# Substitutions in a nanobody against YwnH

The target is the phosphinothricin acetyltransferase YwnH from Pseudomonadota.

Target sequence: MQFTVLPIQEKHIDSFWNAVDSVARERKFLAFLEGPPIASTRSFVLDHIKNNWPQVVALHEEQVIGWCDISPLDRPVFAHVGSLGIGVLAPFRGQGVGEALLSMALQMAREKGLTRIELTVREHNTPAISLYKKYGFVKEGIHKNAVRIDNTYENHIFMALLFE

Starting nanobody, numbered sequentially: QVQLAESGGGLVQPGGSLRLSCSASGGFDEINIMGWYRQAPGKQRELVASIAGTSVVVTNYADSVKGRFTISRDNVEKRVYLEMNNLKPEDTAVYYCNALRKGKDYWGQGTQVTVSS

Structure prediction before any mutation:
Amino acid sequence: MQFTVLPIQEKHIDSFWNAVDSVARERKFLAFLEGPPIASTRSFVLDHIKNNWPQVVALHEEQVIGWCDISPLDRPVFAHVGSLGIGVLAPFRGQGVGEALLSMALQMAREKGLTRIELTVREHNTPAISLYKKYGFVKEGIHKNAVRIDNTYENHIFMALLFE
Amino acid sequence: QVQLAESGGGLVQPGGSLRLSCSASGGFDEINIMGWYRQAPGKQRELVASIAGTSVVVTNYADSVKGRFTISRDNVEKRVYLEMNNLKPEDTAVYYCNALRKGKDYWGQGTQVTVSS
């Protein structure tokens, strides 16, 4: 299967939103259960481009099939920290797309001078956890009952990668 | 400990070609991101090219070298290469191999590339 990974461009926004919405509606991986309003997604993308924060997409036949973004935290004491989000459309999982996205986003984060990348991941998402460990993310804690869907609780694992 | 060794630098005329090689001892198969950086006198070290992943790889290049330089990874020989074509005087620098393993950077000693008539 052929795909390319590149920094997101404005022309990818609609396809990126569709990909996020699709993964969110699986109710298995993301913190939200459907895509956010398109205007919010547009602002998110444009802010990342403007401020040179990592945001990469994987394209297959000109459609976004996966993404990885690293976003700032709001406080000056966290200026060295990035918060990572990643997703891959179900038909394209298990084919190296997530690794390609993660590796490019991390290299961009390092070029930007970030020294800590952090994320949360659902405890049952073993493939994602394994990928993060392969790249040097270390578990820092477990947030018990951090997610509730249909009156069923799930735990989040908190992980971080420290450069140097 | 990862130890990196570069080779292939030298003096070349403008328009010429060089191939840099980097070997890693102490765990090549566990290195997820490798790259080439360069530093010209009086300038900051800059990324030239990077290669990430072990089986499915992603490459990234500085704009100044796109189309002229190619990074590759050989998992059998346990080496990373930088093929440099159509070299220009502004490519003159010390070139460093870099490996990022689980958040820690490792650097080679550097190899001089000089492009001069």

All structures and effects on binding here come from computation rather than experiment.

## N32Y

What does N32Y in the binder's CDR1 do?

Predicted affinity holds about steady. Asparagine rests against target Y135, and the larger tyrosine also reaches target K134, to no evident benefit. The starting design remains the reference, the best so far, on which each variant is built and judged.

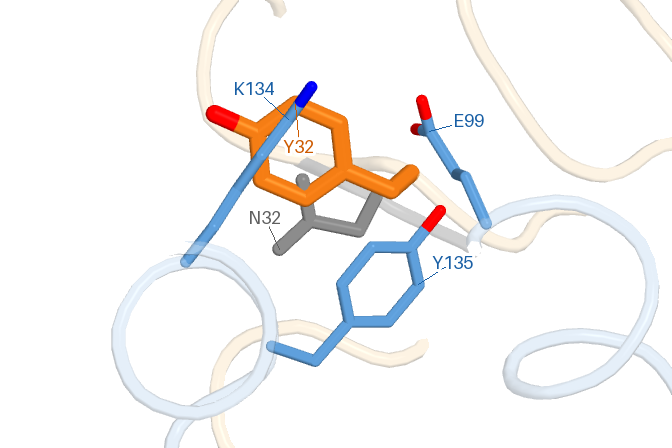
N32Y, with the old side chain gray, the new one orange, and target E99, K134 and Y135 blue. Each close-up shows one of several predicted models, with close polar atoms joined by dashes; only those that persist from model to model count as bonds in the text.

## I33L, A52L and G53N

How does I33L in CDR1 fare with A52L and G53N in CDR2?

Predicted affinity falls sharply. Originally, binder I33 lies against target Y135, while binder A52 and G53 only graze the surface. The variant cannot be placed reliably on the target, so contacts cannot explain the loss or single out a substitution.

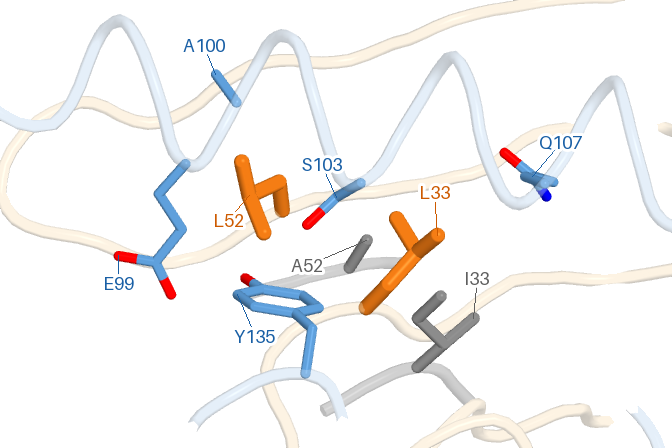
I33L and A52L, with target E99, S103, Q107 and Y135.

## D105S

What follows from D105S in CDR3?

Predicted affinity rises greatly, and this variant becomes the reference. Aspartate's salt bridge with target R110 gives way to a hydrogen bond from serine. Meanwhile, binder N32 gains a hydrogen bond to the backbone of target K134, and binder I33 moves from target Y135 to Q107. A small, neutral partner for the arginine may let the whole binder settle better.

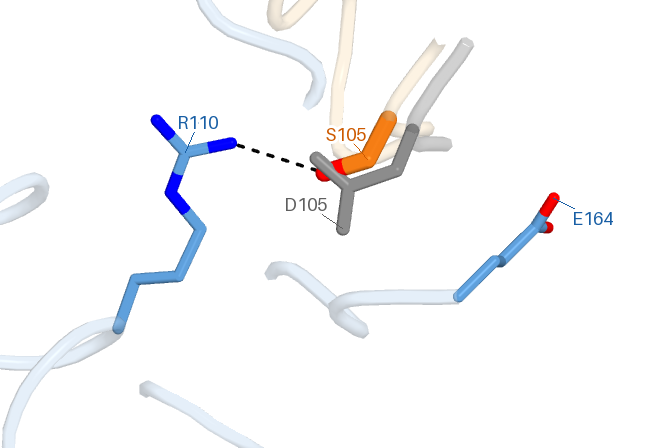
D105S, with target R110 and E164.

## A52I

Does A52I in CDR2 make a difference?

Hardly any in predicted affinity, so alanine stays. Alanine only brushes target S103, whereas isoleucine packs against S103 and M104 on the same helix. Binder N32 and V58 change partners, however, and binder T54 loses a hydrogen bond to target E99. Gains and losses may cancel.

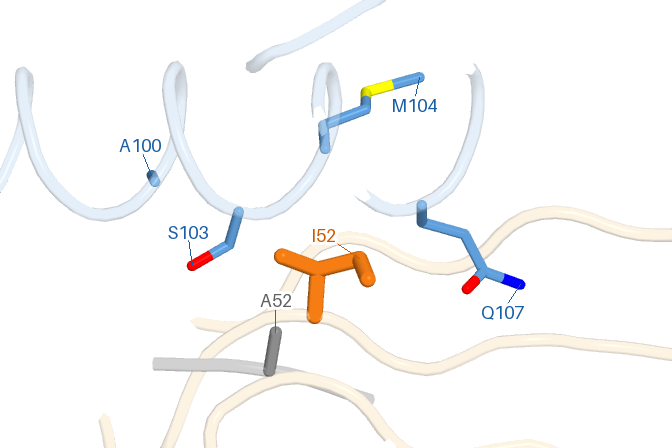
A52I, with target A100, S103, M104 and Q107.

## S55V

What about S55V, also in CDR2?

Predicted affinity rises, and valine joins the reference. Serine scarcely reaches target G96, but valine sits against it, and binder T54 gains a backbone hydrogen bond to target E99. Glycine leaves the target's loop backbone accessible, which plausibly suits a compact nonpolar neighbor.

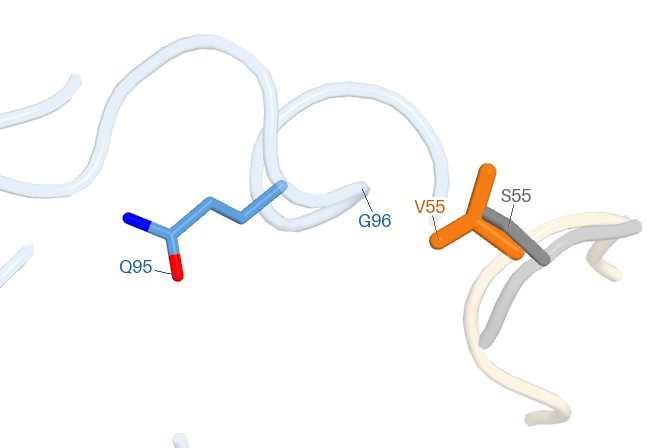
S55V, with target Q95 and G96.

## K104Q

How does the binder respond to K104Q in CDR3?

With a large fall in predicted affinity. Lysine lies against target E164, which glutamine hardly touches, and binder I33 loses contact with target Q107. Although no salt bridge is modelled, a positive charge probably suits this acidic end of the target.

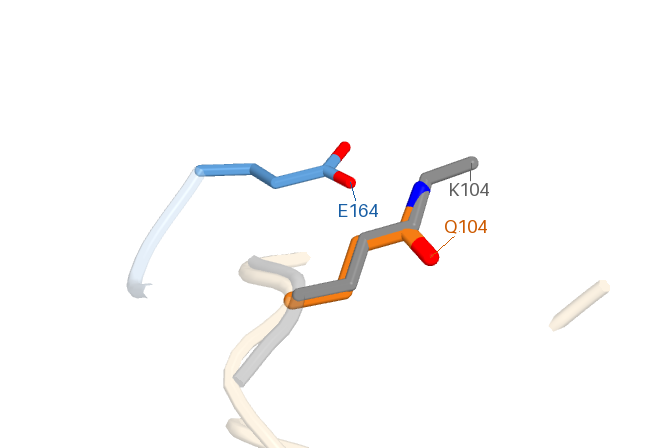
K104Q, with target E164.

## A52L

What happens with A52L alone in CDR2?

Predicted affinity falls. Leucine turns alanine's marginal contact into packing against target S103 and M104, and binder I33 picks up target Y135, but binder V55 comes away from target G96. Since isoleucine is tolerated in an earlier reference, the trouble may be leucine's shape more than its size.

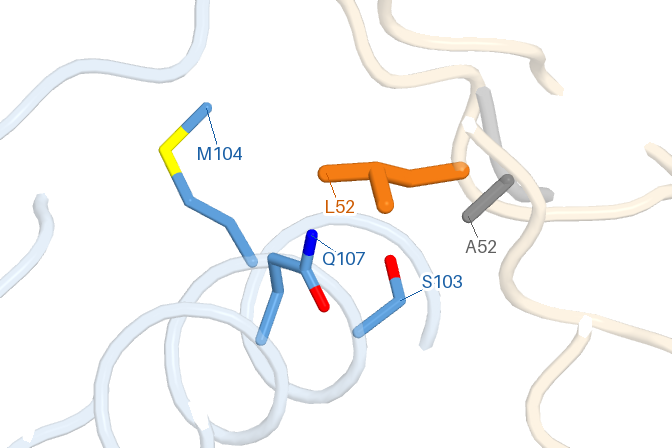
A52L, with target S103, M104 and Q107.

## E30D, N32K and A52I

What if E30D and N32K in CDR1 accompany A52I in CDR2?

The combination lowers predicted affinity. Binder position 30 has no lasting contact either way. Lysine still touches target Y135, but gives up asparagine's hydrogen bond to the backbone of target K134 and brings two positive charges together. Isoleucine meets target S103 and Q107, while binder T54 loses its hydrogen bonds to target E99. The lost bonds may matter, but no single substitution can be blamed.

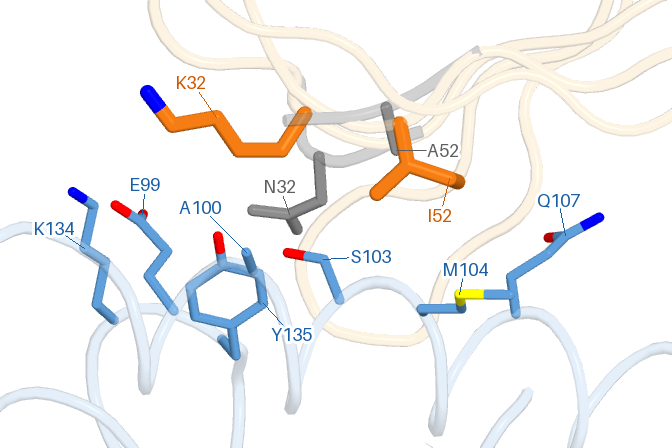
N32K and A52I, with the old binder laid onto the new pose, beside target E99, S103, Q107 and K134.

## I33L

What does I33L in CDR1 do by itself?

Predicted affinity falls steeply. Isoleucine spans target S103 and Q107, one helical turn apart, while leucine keeps only Q107. Binder Y37 gains a hydrogen bond to target R110, but binder L47 leaves target Q107 and binder T54 stops bonding to target E99. Branching near the backbone seems to fit this helix better.

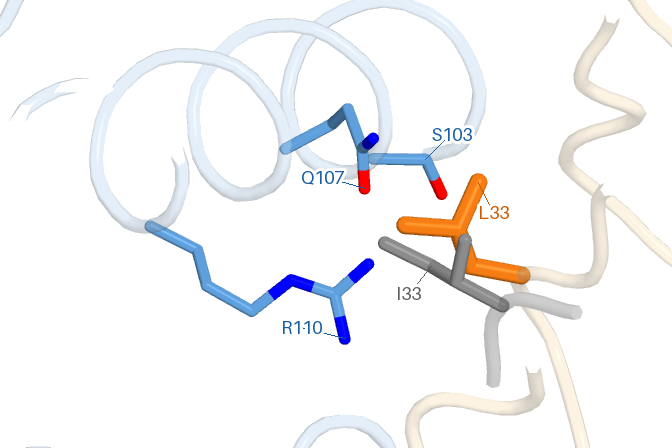
I33L, with target S103, Q107 and R110.

## T54Y

Where does T54Y in CDR2 lead?

To a fall in predicted affinity. Threonine hydrogen-bonds to target E99 and K134, whereas tyrosine finds no stable partner, perhaps because its ring is too bulky here. A new contact between binder V58 and target M104 does not compensate.

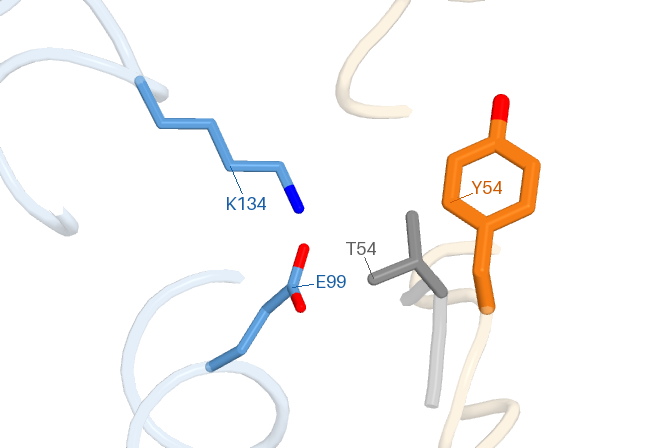
T54Y, with target E99 and K134.

## N32K, A52I and G53E

What if N32K in CDR1 accompanies A52I and G53E in CDR2?

Predicted affinity rises strongly, and all three enter the reference. Unlike alanine, isoleucine covers target S103, M104 and Q107, and binder T54 trades its hydrogen bonds to target E99 for packing against E99 and A100. Lysine again replaces a hydrogen bond with a like charge near target K134, and glutamate makes no steady contact where glycine skimmed the surface.

Closer packing along the helix may explain the gain. Yet N32K and A52I lower predicted affinity when paired with E30D instead of G53E, a contrast the contacts do not fully explain. The credit belongs to the combination.

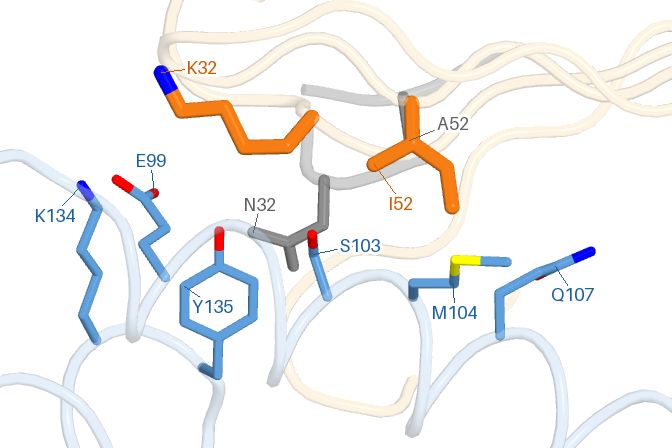
N32K and A52I, with the old binder laid onto the new pose, beside target S103, M104, Q107 and K134.

## V55L, K102I and G103L

How does V55L in CDR2 combine with K102I and G103L in CDR3?

Predicted affinity falls far, and no dependable model of the complex emerges. In the reference, binder V55 touches target F3 and G96, binder K102 lies along target Y135 and G136, and binder G103 forms a backbone-to-backbone hydrogen bond with target E164. Replacing flexible glycine could disturb that bond, though the three effects cannot be separated.

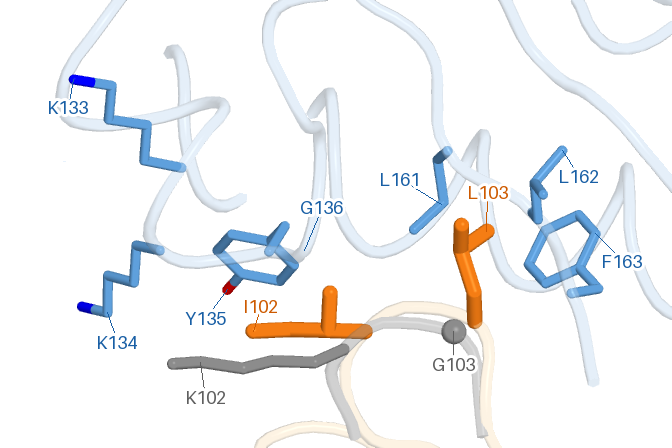
G103L and K102I, with the variant laid onto the earlier pose, beside target Y135, G136 and F163.

## V56W

What is the effect of V56W in CDR2?

A steep fall in predicted affinity. Valine touches only target F3, while tryptophan spreads over target M1, Q2 and F3, and binder T54 loses target A100. Extra contact with a possibly mobile chain end may be a poor exchange for a close fit on the helix.

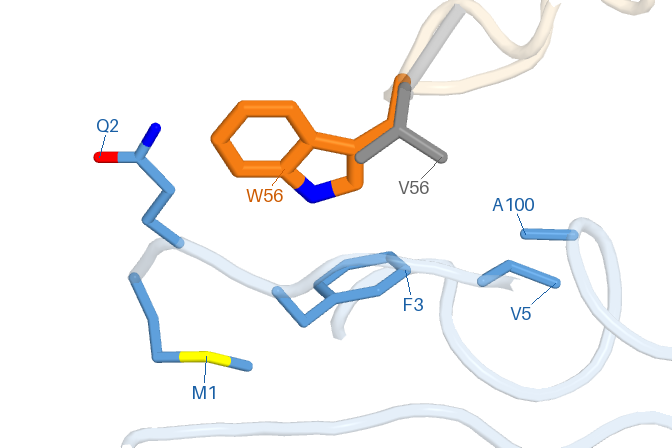
V56W, with target M1, Q2, F3 and A100.

## V58P

How does V58P in CDR2 turn out?

Here predicted affinity falls heavily. Proline loses valine's hydrophobic contact with target M104, and binder V55 separates from target G96. With its constrained backbone and missing amide hydrogen, proline may distort this stretch of the binder.

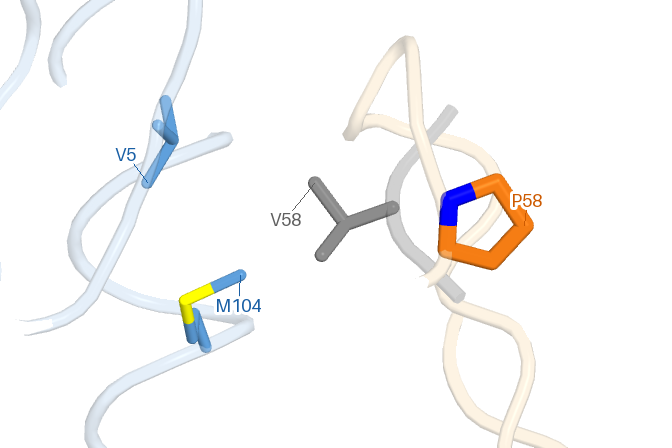
V58P, with target V5 and M104.

## T54H

What comes of T54H in CDR2?

Predicted affinity falls by a wide margin. Histidine keeps threonine's packing against target E99 and A100, adds S103, and hydrogen-bonds to target E99, S103 and Y135. Binder K32 even moves away from target K134. These contacts explain the result poorly, although binder V55 loses target G96, suggesting that the ring displaces the loop.

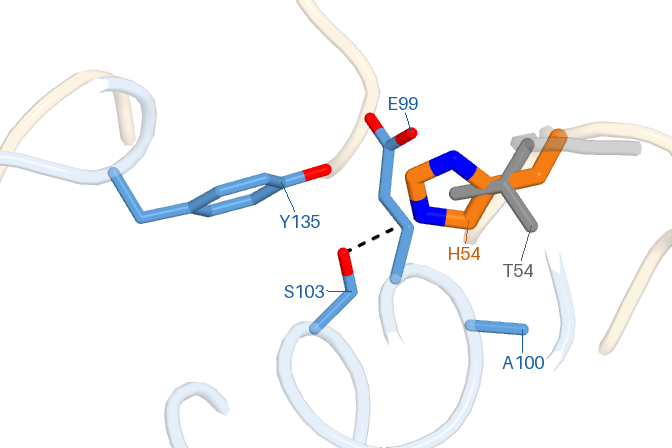
T54H, with target E99, A100, S103 and Y135.

## The resulting design

The best design carries N32K, A52I, G53E, S55V and D105S. Its interface is confidently modelled, and its predicted affinity is far above that of the start.

Final sequence: QVQLAESGGGLVQPGGSLRLSCSASGGFDEIKIMGWYRQAPGKQRELVASIIETVVVVTNYADSVKGRFTISRDNVEKRVYLEMNNLKPEDTAVYYCNALRKGKSYWGQGTQVTVSS

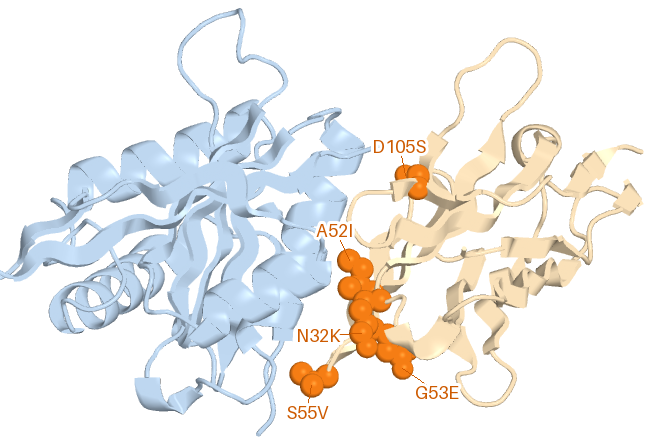
The final complex, with the target pale blue, the binder pale orange and the substituted side chains as orange spheres.

What does this target want from a binder?

Along the target helix from E99 to E111, the predictions favor compact side chains branched near the backbone: binder I33, T54 and V58, plus I52 in the company of K32 and E53. Binder V55 and V56 extend this surface to target F3, and V55 also covers target G96, a contact lost in several variants with lower predicted affinity.

Around target R110, they favor neutral hydrogen-bonding partners, binder Y37, N98 and S105, with serine clearly preferred to aspartate. Binder L47 and L100, never varied, add packing nearby. At target E164, they favor keeping binder K104 and probably the backbone bond from binder G103.

The predictions argue against leucine at binder positions 33 and 52, rings at 54, tryptophan at 56, proline at 58 and glutamine at 104. A side chain that lets its neighbors stay seated appears to matter more than one that adds contacts of its own.